User: How can a nanobody grip a site made largely of loops, where aromatic rings lie among polar and charged groups? The target is a DUF1223 domain-containing protein.

Target sequence: MILKNLFTVSAFTTLMFAASAFIHKEEMKKAEPAFPSENHGFAVMELFTSEGCSSCPPADELMGQIGKEYQNRPVYILSYHVDYWNRMGWKDRFSSAENSQRQQLYSRLLQSQTYTPQLVVNGKEEFVGSDRNSIENALQNVLSDAKNSSISLSANISHKTIDVSYKTAKTDPQNKLLISLIEKKSSTQVGGGENEGHHLQHWQIVHQQNLVSLKDNPEGSTNFKLPENFSPSNWEVIGFVQNLKTGKISGVSKTAIQ

Starting binder: EVQLVESGGGLVQPGGSLRLSCAASGFSIRFSWMSWVRQAPGKGLEWIGRINKGGNTKYNPSLESLVTISRDNSKNTLYLQMNSLRAEDTATYYCARLLMAVRGGTFYYFADVWGQGTTVTVSS

Predicted starting complex, target first:
């Protein structure tokens, strides 16, 4: 019975509402009664983070821990480095305006504040990305209930590109396929800003994301420029289908790059 | 679970001093910005101040001469020292975890985790 604490201290005049979610969980995942479908639950975890953000390192590390703990489960992690911390004394080499714009989409759809570290699960629920209990609760819910529409992906190197072929199940024509080029692990020695002097580790870093219309084209291809630091063991492609007007994610898969 | 628990409130005479504690669990205050807020009976919330991970503080100018915020990262505990207390300092005192948000290119803080509060009464 704790009232939501509904003020902001910025500019001394703005009162903002923040929600805290509580409680219930800690049990290991339990098998839910089987649905009659071949589709199984899935989790798409999208972290918005920055090397300039002093509260972000625990969330970044937690993504690595969750990835290891759930490596045999349908849990897909994408970390987006936002650019709005760059003016605070350290330019994050993974950041982009596009990543910040994706976070802005969620701020509108979920009526949330724009902050780091922010985690969004399946385009529906958001919370602070370093709060393990919130993560565990969200995963329990979506792994038991969400249905994963089929997505076939293959990714192959061709000269200086990574060519991605895709095929999706029939879906609402307004849905988009978001295909992301992911670096699984990297690290940075930070030379300025709030994290100066720290060695930061990052997992599942989104380098590029292509948005593909599925209207009348449930299969096709797209490509990425081959990164200079590419290695097959440290890069992968994740694709998920999302309605950008509601945020609903209806399917996800990934592929190694051959 | 993320929690903040305040303690150290009670009755104090005018002119007296009091130190409040805020024990954090489920996260490390080392990586967090922390704040104190108070609410006098029948009044709105009043921001007292905040501390960053490096110990840098900023205060509500109207309270700056009366309060000091500090923390002990090894005990995961935030403190509020209050001196020269007056009757108008009677309030429930809350600690909060702050996150920094952005809107229209401008940064601001908001509190995402709150304690239950501890009550301070300044009376003879």
């Amino acid at each position: 019975m704790i009232l939501k604490n509904l003020f902001t201290v910025s500019a001394f005049t703005t009162l903002m509402f923040a929600a805290s979610a509580f409680i219930h969980k800690e049990e290991m995942k339990k098998a839910e009664p089987a649905f009659p479908s071949e589709n199984h639950g899935f989790a798409v975890m999208e972290l918005f983070t920055s090397e300039g953000c002093s509260s972000c390192p625990p969330a970044d590390e937690l993504m690595g821990q969750i990835g290891k703990e759930y490596q045999n489960r349908p849990v897909y992690i994408l970390s987006y480095h936002v650019d709005y911390w760059n003016r605070m004394g350290w330019k994050d080499r993974f950041s982009s305006a596009e990543n910040s714009q994706r976070q802005q989409l969620y701020s509108r759809l979920l009526q949330s504040q724009t902050y780091t570290p922010q985690l969004v699960v399946n385009g529906k629920e958001e919370f602070v990305g370093s709060d393990r209990n919130s993560i565990e609760n969200a995963l329990q819910n979506v792994l038991s209930d969400a249905k994963n529409s089929s997505i076939s992906l293959s990714a192959n190197i061709s000269h200086k590109t990574i060519d991605v072929s895709y095929k999706t199940a029939k879906t609402d024509p307004q849905n988009k396929l978001l295909i992301s080029l992911i670096e699984k692990k990297s690290s940075t020695q930070v030379g300025g800003g709030e994290n100066e002097g720290h060695h930061l580790q990052h997992w599942q870093i989104v380098h590029q994301q292509n948005l593909v219309s599925l209207k009348d084209n449930p299969e096709g291809s797209t490509n990425f420029k081959l990164p200079e630091n590419f290695s097959p063991s440290n890069w992968e492609v994740i694709g998920f289908v999302q309605n950008l007007k509601t945020g609903k994610i209806s399917g996800v898969s990934k592929t190694a790059i051959q | 679970e993320v929690q903040l628990v305040e303690s150290g409130g009670g009755l104090v005479q005018p002119g007296g001093s009091l130190r409040l504690s805020c024990a954090a669990s489920g996260f490390s205050i080392r990586f967090s910005w922390m704040s104190w807020v108070r609410q006098a009976p029948g009044k709105g919330l009043e921001w007292i101040g905040r501390i960053n991970k490096g110990g840098n503080t900023k205060y509500n100018p109207s309270l700056e001469s009366l309060v000091t915020i500090s923390r002990d990262n090894s005990k995961n505990t935030l403190y509020l020292q209050m001196n020269s207390l007056r009757a108008e300092d009677t309030a429930t005192y809350y600690c909060a975890r702050l996150l920094m948000a952005v809107r229209g290119g401008t940064f601001y803080y908001f509190a995402d985790v709150w304690g239950q509060g501890t009550t301070v009464t300044v009376s003879s």

Model: It needs to cover nonpolar surface while giving buried polar groups suitable partners. All structures and outcomes here come from computation, with no affinity measured. Numbering runs sequentially along each chain, without an antibody scheme. Each binder mutant is compared with the reference, the best design so far.

User: In CDR3, Phe107 rests against target Tyr84, Trp85, Arg87 and Met88. What does p.Phe107Lys do?

Model: Predicted affinity decreases sharply. The mutant has no reliable pose, but lysine probably suits this largely nonpolar patch poorly and may repel target Arg87.

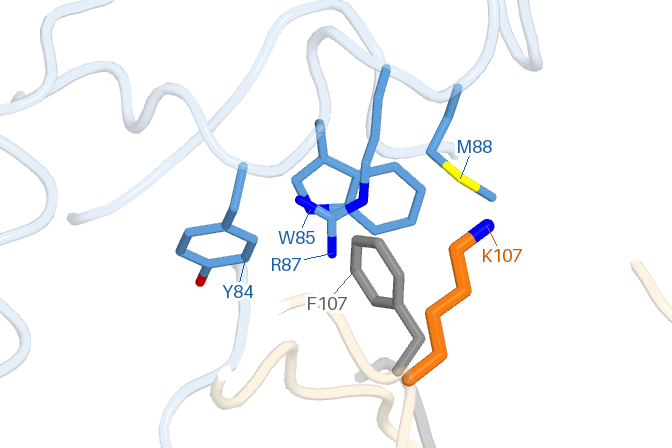
The p.Phe107Lys mutant overlaid on the reference pose, with the old side chain gray, the new one orange, and target Tyr84, Trp85, Arg87 and Met88 blue. Here and below, any dashes link polar atoms that lie close in one sampled model; some don't hold up in repeat predictions, and the text doesn't count them.

User: Nearby Tyr109 has no consistent target contact. What about p.Tyr109His?

Model: Computed binding is about level, so the reference stays. The pose shifts and histidine grazes target Leu6, apparently adding little.

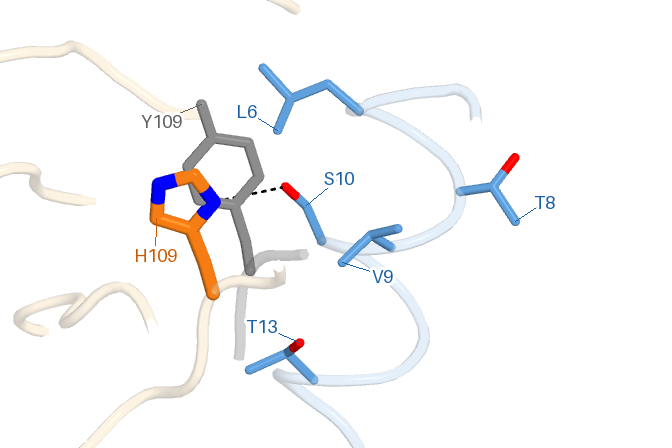
The p.Tyr109His edit with target Leu6, Thr8, Val9, Ser10 and Thr13.

User: CDR3's Asp112 sits near another negative charge, target Asp131. How does p.Asp112His fare?

Model: Predicted affinity hardly changes. Binder His112 and Arg97 settle against target Val128, while hydrogen bonds from binder Trp33 to target Ser54 and binder Lys53 to target Asn195 disappear. Gains and losses may cancel.

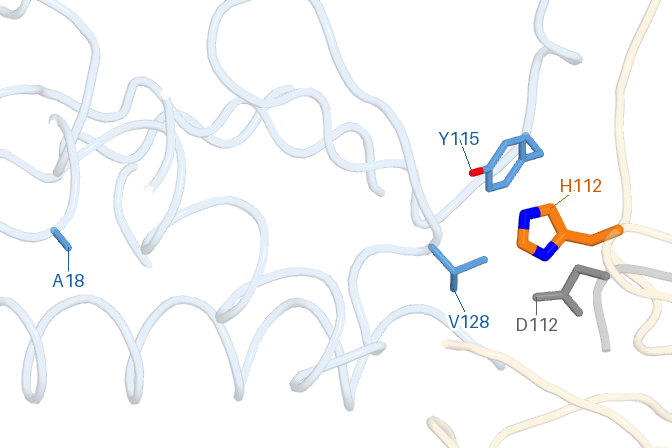
The p.Asp112His edit with target Ala18, Tyr115 and Val128.

User: Arg103, also in CDR3, lacks a steady partner on the target. What happens with p.Arg103Lys?

Model: This mutant is predicted to bind about as tightly as the reference. The pose moves, and lysine, which preserves the positive charge, finds no lasting contact either.

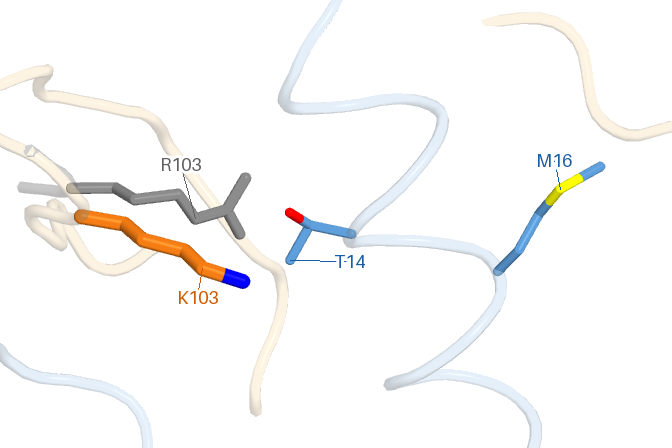
The p.Arg103Lys edit with target Thr14 and Met16.

User: And p.Arg103Gly at the same position?

Model: Computed binding goes down steeply, and the binder cannot be placed with confidence. Contacts don't explain this. Since lysine is tolerated, the loop may need a long or positive side chain, or glycine may make it too flexible.

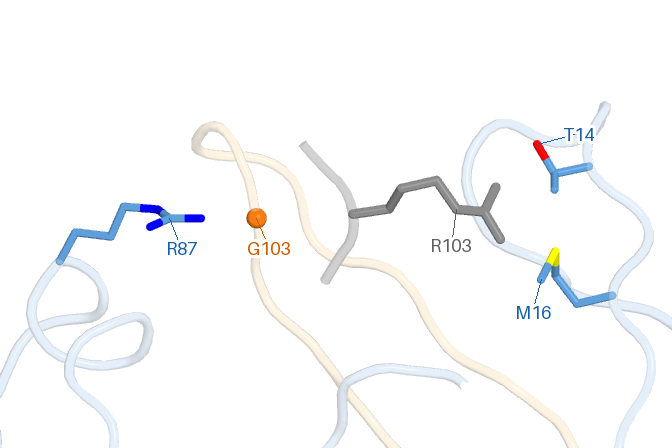
The p.Arg103Gly mutant overlaid on the reference pose, with target Thr14, Met16 and Arg87.

User: In CDR1, Ser32 makes no stable target contact. What follows from p.Ser32Phe?

Model: The edit is predicted to strengthen binding, and this mutant becomes the reference. In an adjusted pose, the ring lies against target Ser55, plausibly reaching surface that serine cannot.

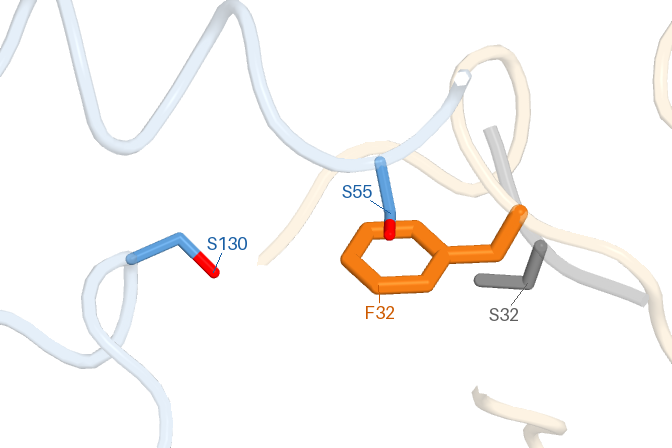
The p.Ser32Phe edit with target Ser55 and Ser130.

User: CDR2's Gly54 has no regular contact with the target. What does p.Gly54Asp do?

Model: It is predicted to weaken binding greatly. The binder adopts a different pose, with aspartate just brushing target Gln113. The loop may depend on glycine's small size or backbone freedom.

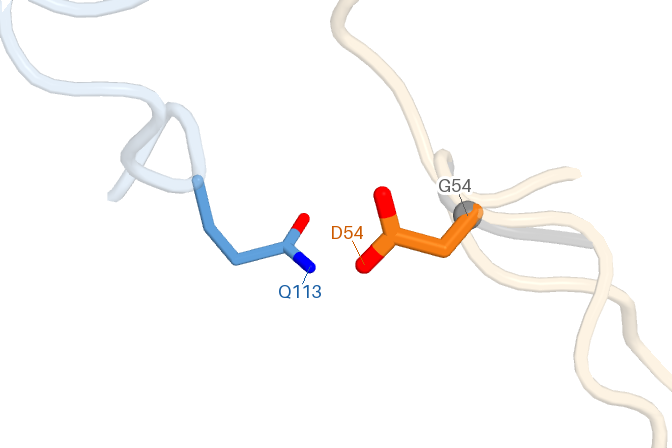
The p.Gly54Asp edit with target Gln113, the reference overlaid on the new pose.

User: Binder Phe32 lies against target Ser55. How does p.Phe32Ile compare?

Model: Predicted affinity decreases, so phenylalanine stays. Isoleucine scarcely reaches Ser55, and binder Glu1 loses its contacts with target Asn133, although binder Arg97 gains a salt bridge to target Asp131. A shorter, branched side chain seems to cover this spot less well than a ring.

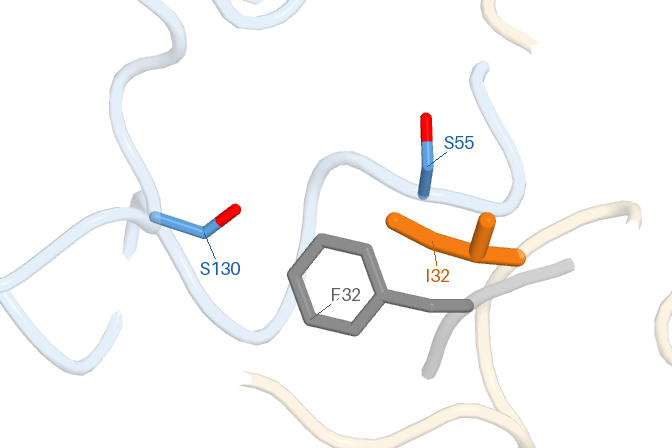
The p.Phe32Ile edit with target Ser55 and Ser130.

User: Thr106 in CDR3 only skims target Arg87. What about p.Thr106Asp?

Model: Computed binding is essentially unchanged, and threonine is kept. Aspartate also skims Arg87, while the shifted pose separates binder Glu1 from target Asn133. Nearby opposite charges apparently offer little without pairing closely.

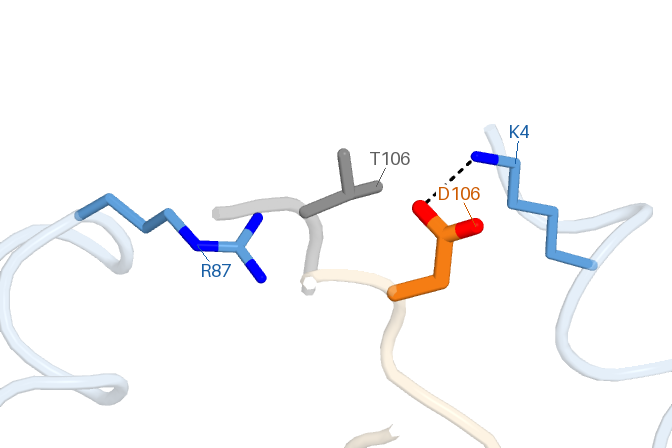
The p.Thr106Asp edit with target Lys4 and Arg87.

User: In this reference, CDR3's Arg97 lightly touches target Val128. What happens with p.Arg97Phe?

Model: The mutant is predicted to bind far more weakly, with no dependable pose. That light contact explains little, but arginine pairs with target Asp131 in other models, so its charge may matter.

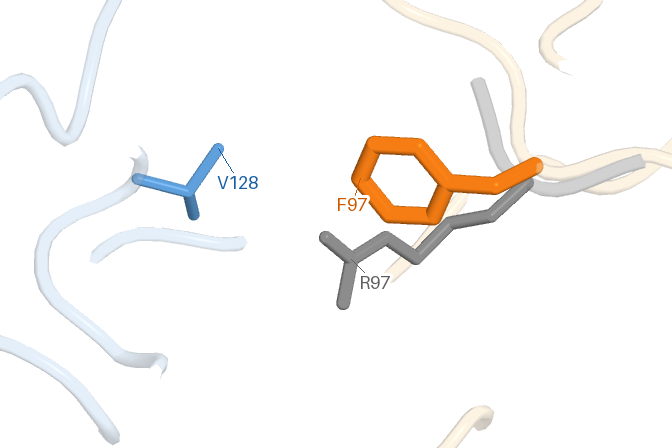
The p.Arg97Phe mutant overlaid on the reference pose, with target Val128.

User: Ala111 in CDR3 has no persistent target contact. How does p.Ala111Glu fare?

Model: Predicted affinity decreases greatly. The pose shifts, glutamate grazes target Phe7, and binder Glu1 leaves target Asn133. The tolerated edit at 106 loses that contact too, so a likelier cause is added bulk or charge disturbing the loop's base.

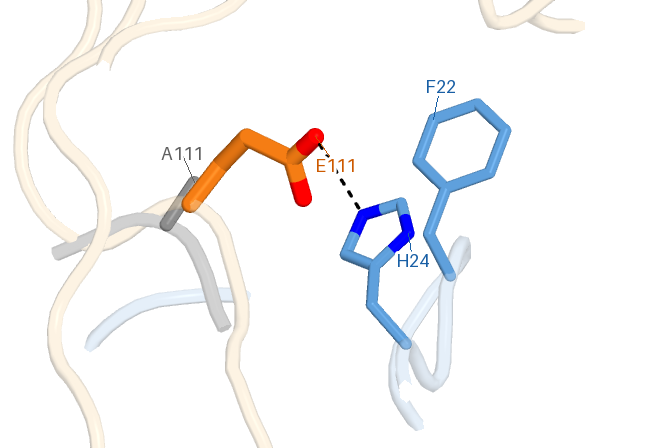
The p.Ala111Glu edit with target Phe22 and His24, the reference overlaid on the new pose.

User: CDR1's Trp33 now makes only glancing contact with target Ser54 and Glu194. What does p.Trp33Tyr do?

Model: Computed binding goes up, and Tyr33 joins Phe32 in the reference. Tyrosine rests against Glu194 and hydrogen-bonds to it, suggesting that its hydroxyl suits this polar spot. The pose also shifts, which may contribute: target Asp131 gains contact with binder Val2 and a salt bridge with binder Arg97. However, binder Asp112 approaches that same negative charge, and binder Glu1 loses its hydrogen bond to target Asn133.

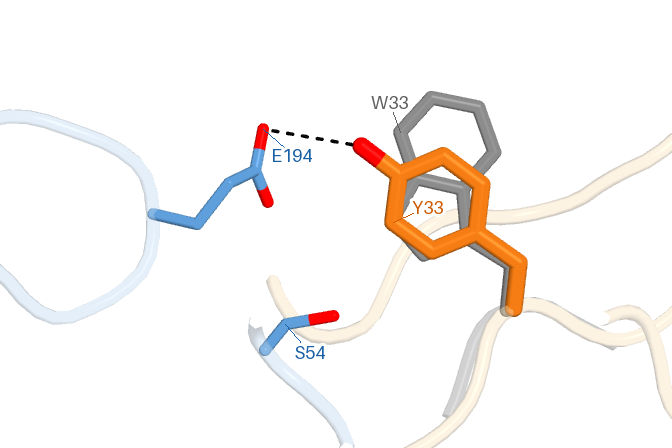
The p.Trp33Tyr edit with target Ser54 and Glu194.

User: With binder Arg97 now paired to target Asp131, what about p.Arg97Tyr?

Model: This is predicted to weaken binding severely, and no trustworthy pose emerges. Both aromatic replacements fare badly, suggesting a need for arginine's charge or flexible reach.

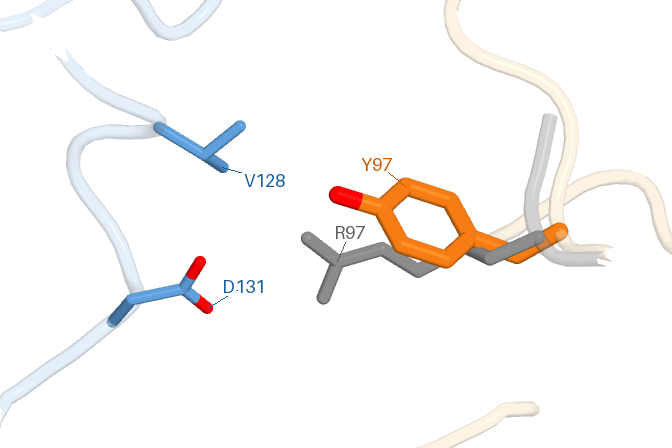
The p.Arg97Tyr mutant overlaid on the reference pose, with target Val128 and Asp131.

User: Met100 in CDR3 leans on target Trp85. What follows from p.Met100Asp?

Model: Computed binding goes down a long way. Aspartate still meets Trp85, and binder Leu99 gains contact with target Val128. The likely cost is stripping water from a charged group to hold it against an aromatic ring.

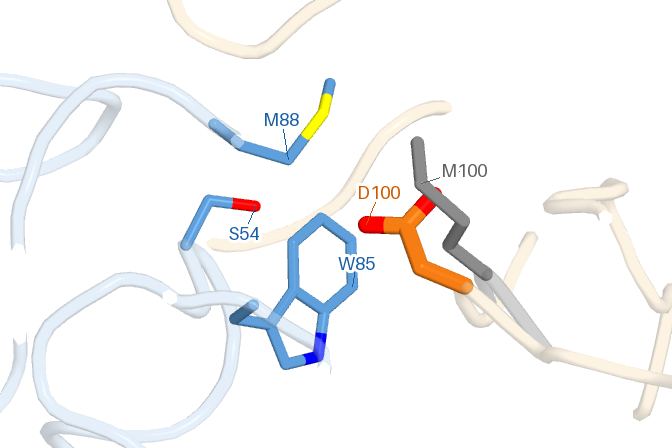
The p.Met100Asp edit with target Ser54, Trp85 and Met88.

User: CDR1's Ile29 has no sustained target contact. How does p.Ile29Phe fare?

Model: The mutant is predicted to bind more tightly and becomes the reference. Phe29 has no steady contact either, but the pose shifts, bringing binder Ser28 against target Pro58 and binder Phe31 against target Pro57. The ring may act indirectly by reshaping CDR1.

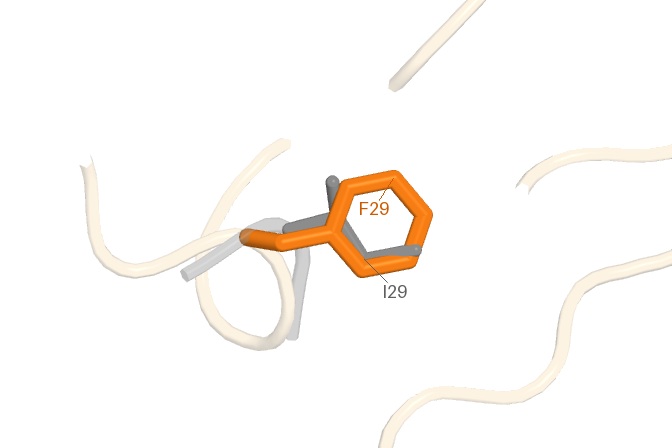
The p.Ile29Phe edit, the reference overlaid on the new pose, with no target residue near enough to draw.

User: Which design ranks highest overall?

Model: The one combining p.Ile29Phe, p.Ser32Phe and p.Trp33Tyr. It is predicted to bind far more tightly than the start, with a confidently modelled interface.

Its sequence: EVQLVESGGGLVQPGGSLRLSCAASGFSFRFFYMSWVRQAPGKGLEWIGRINKGGNTKYNPSLESLVTISRDNSKNTLYLQMNSLRAEDTATYYCARLLMAVRGGTFYYFADVWGQGTTVTVSS

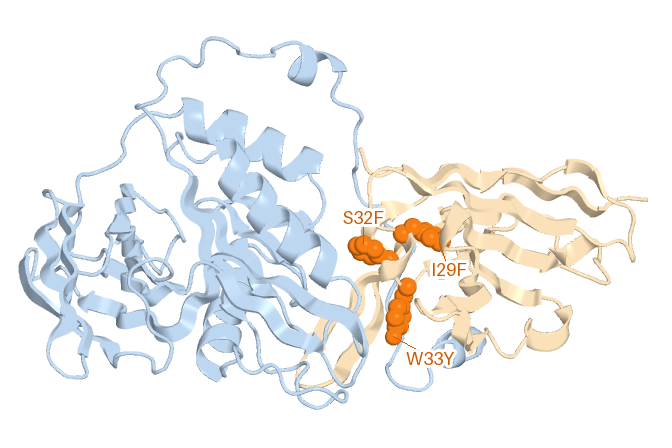
The final complex, with the target pale blue, the binder pale orange and the side chains that differ from the start as orange spheres.

User: What does this target want from a binder?

Model: The predictions favor nonpolar CDR3 side chains over the target's aromatic patches: binder Phe107 on target Tyr84, Arg87 and Met88, and binder Met100 on target Trp85. Binder Leu99 and Phe110 also cover target Tyr115, and binder Val102 meets target Tyr84 and Thr114, though no mutant tests these.

For polar contacts, they favor binder Arg97 opposite target Asp131 and binder Tyr33 hydrogen-bonded to target Glu194. Binder Lys53, also untested, adds hydrogen bonds to target Glu194 and Asn195. In CDR1, phenylalanine is preferred at 32, against target Ser55, and at 29, probably for loop shape. Binder position 103 accepts lysine or arginine, the latter hydrogen-bonding to target Gln113 in the final model.

In the binder, the predictions argue against lysine at 107, aromatic rings at 97, glycine at 103, and acidic side chains at 54, 100 or 111. They also favor caution with loop residues that make no steady target contact, since these may hold the contacting ones in place.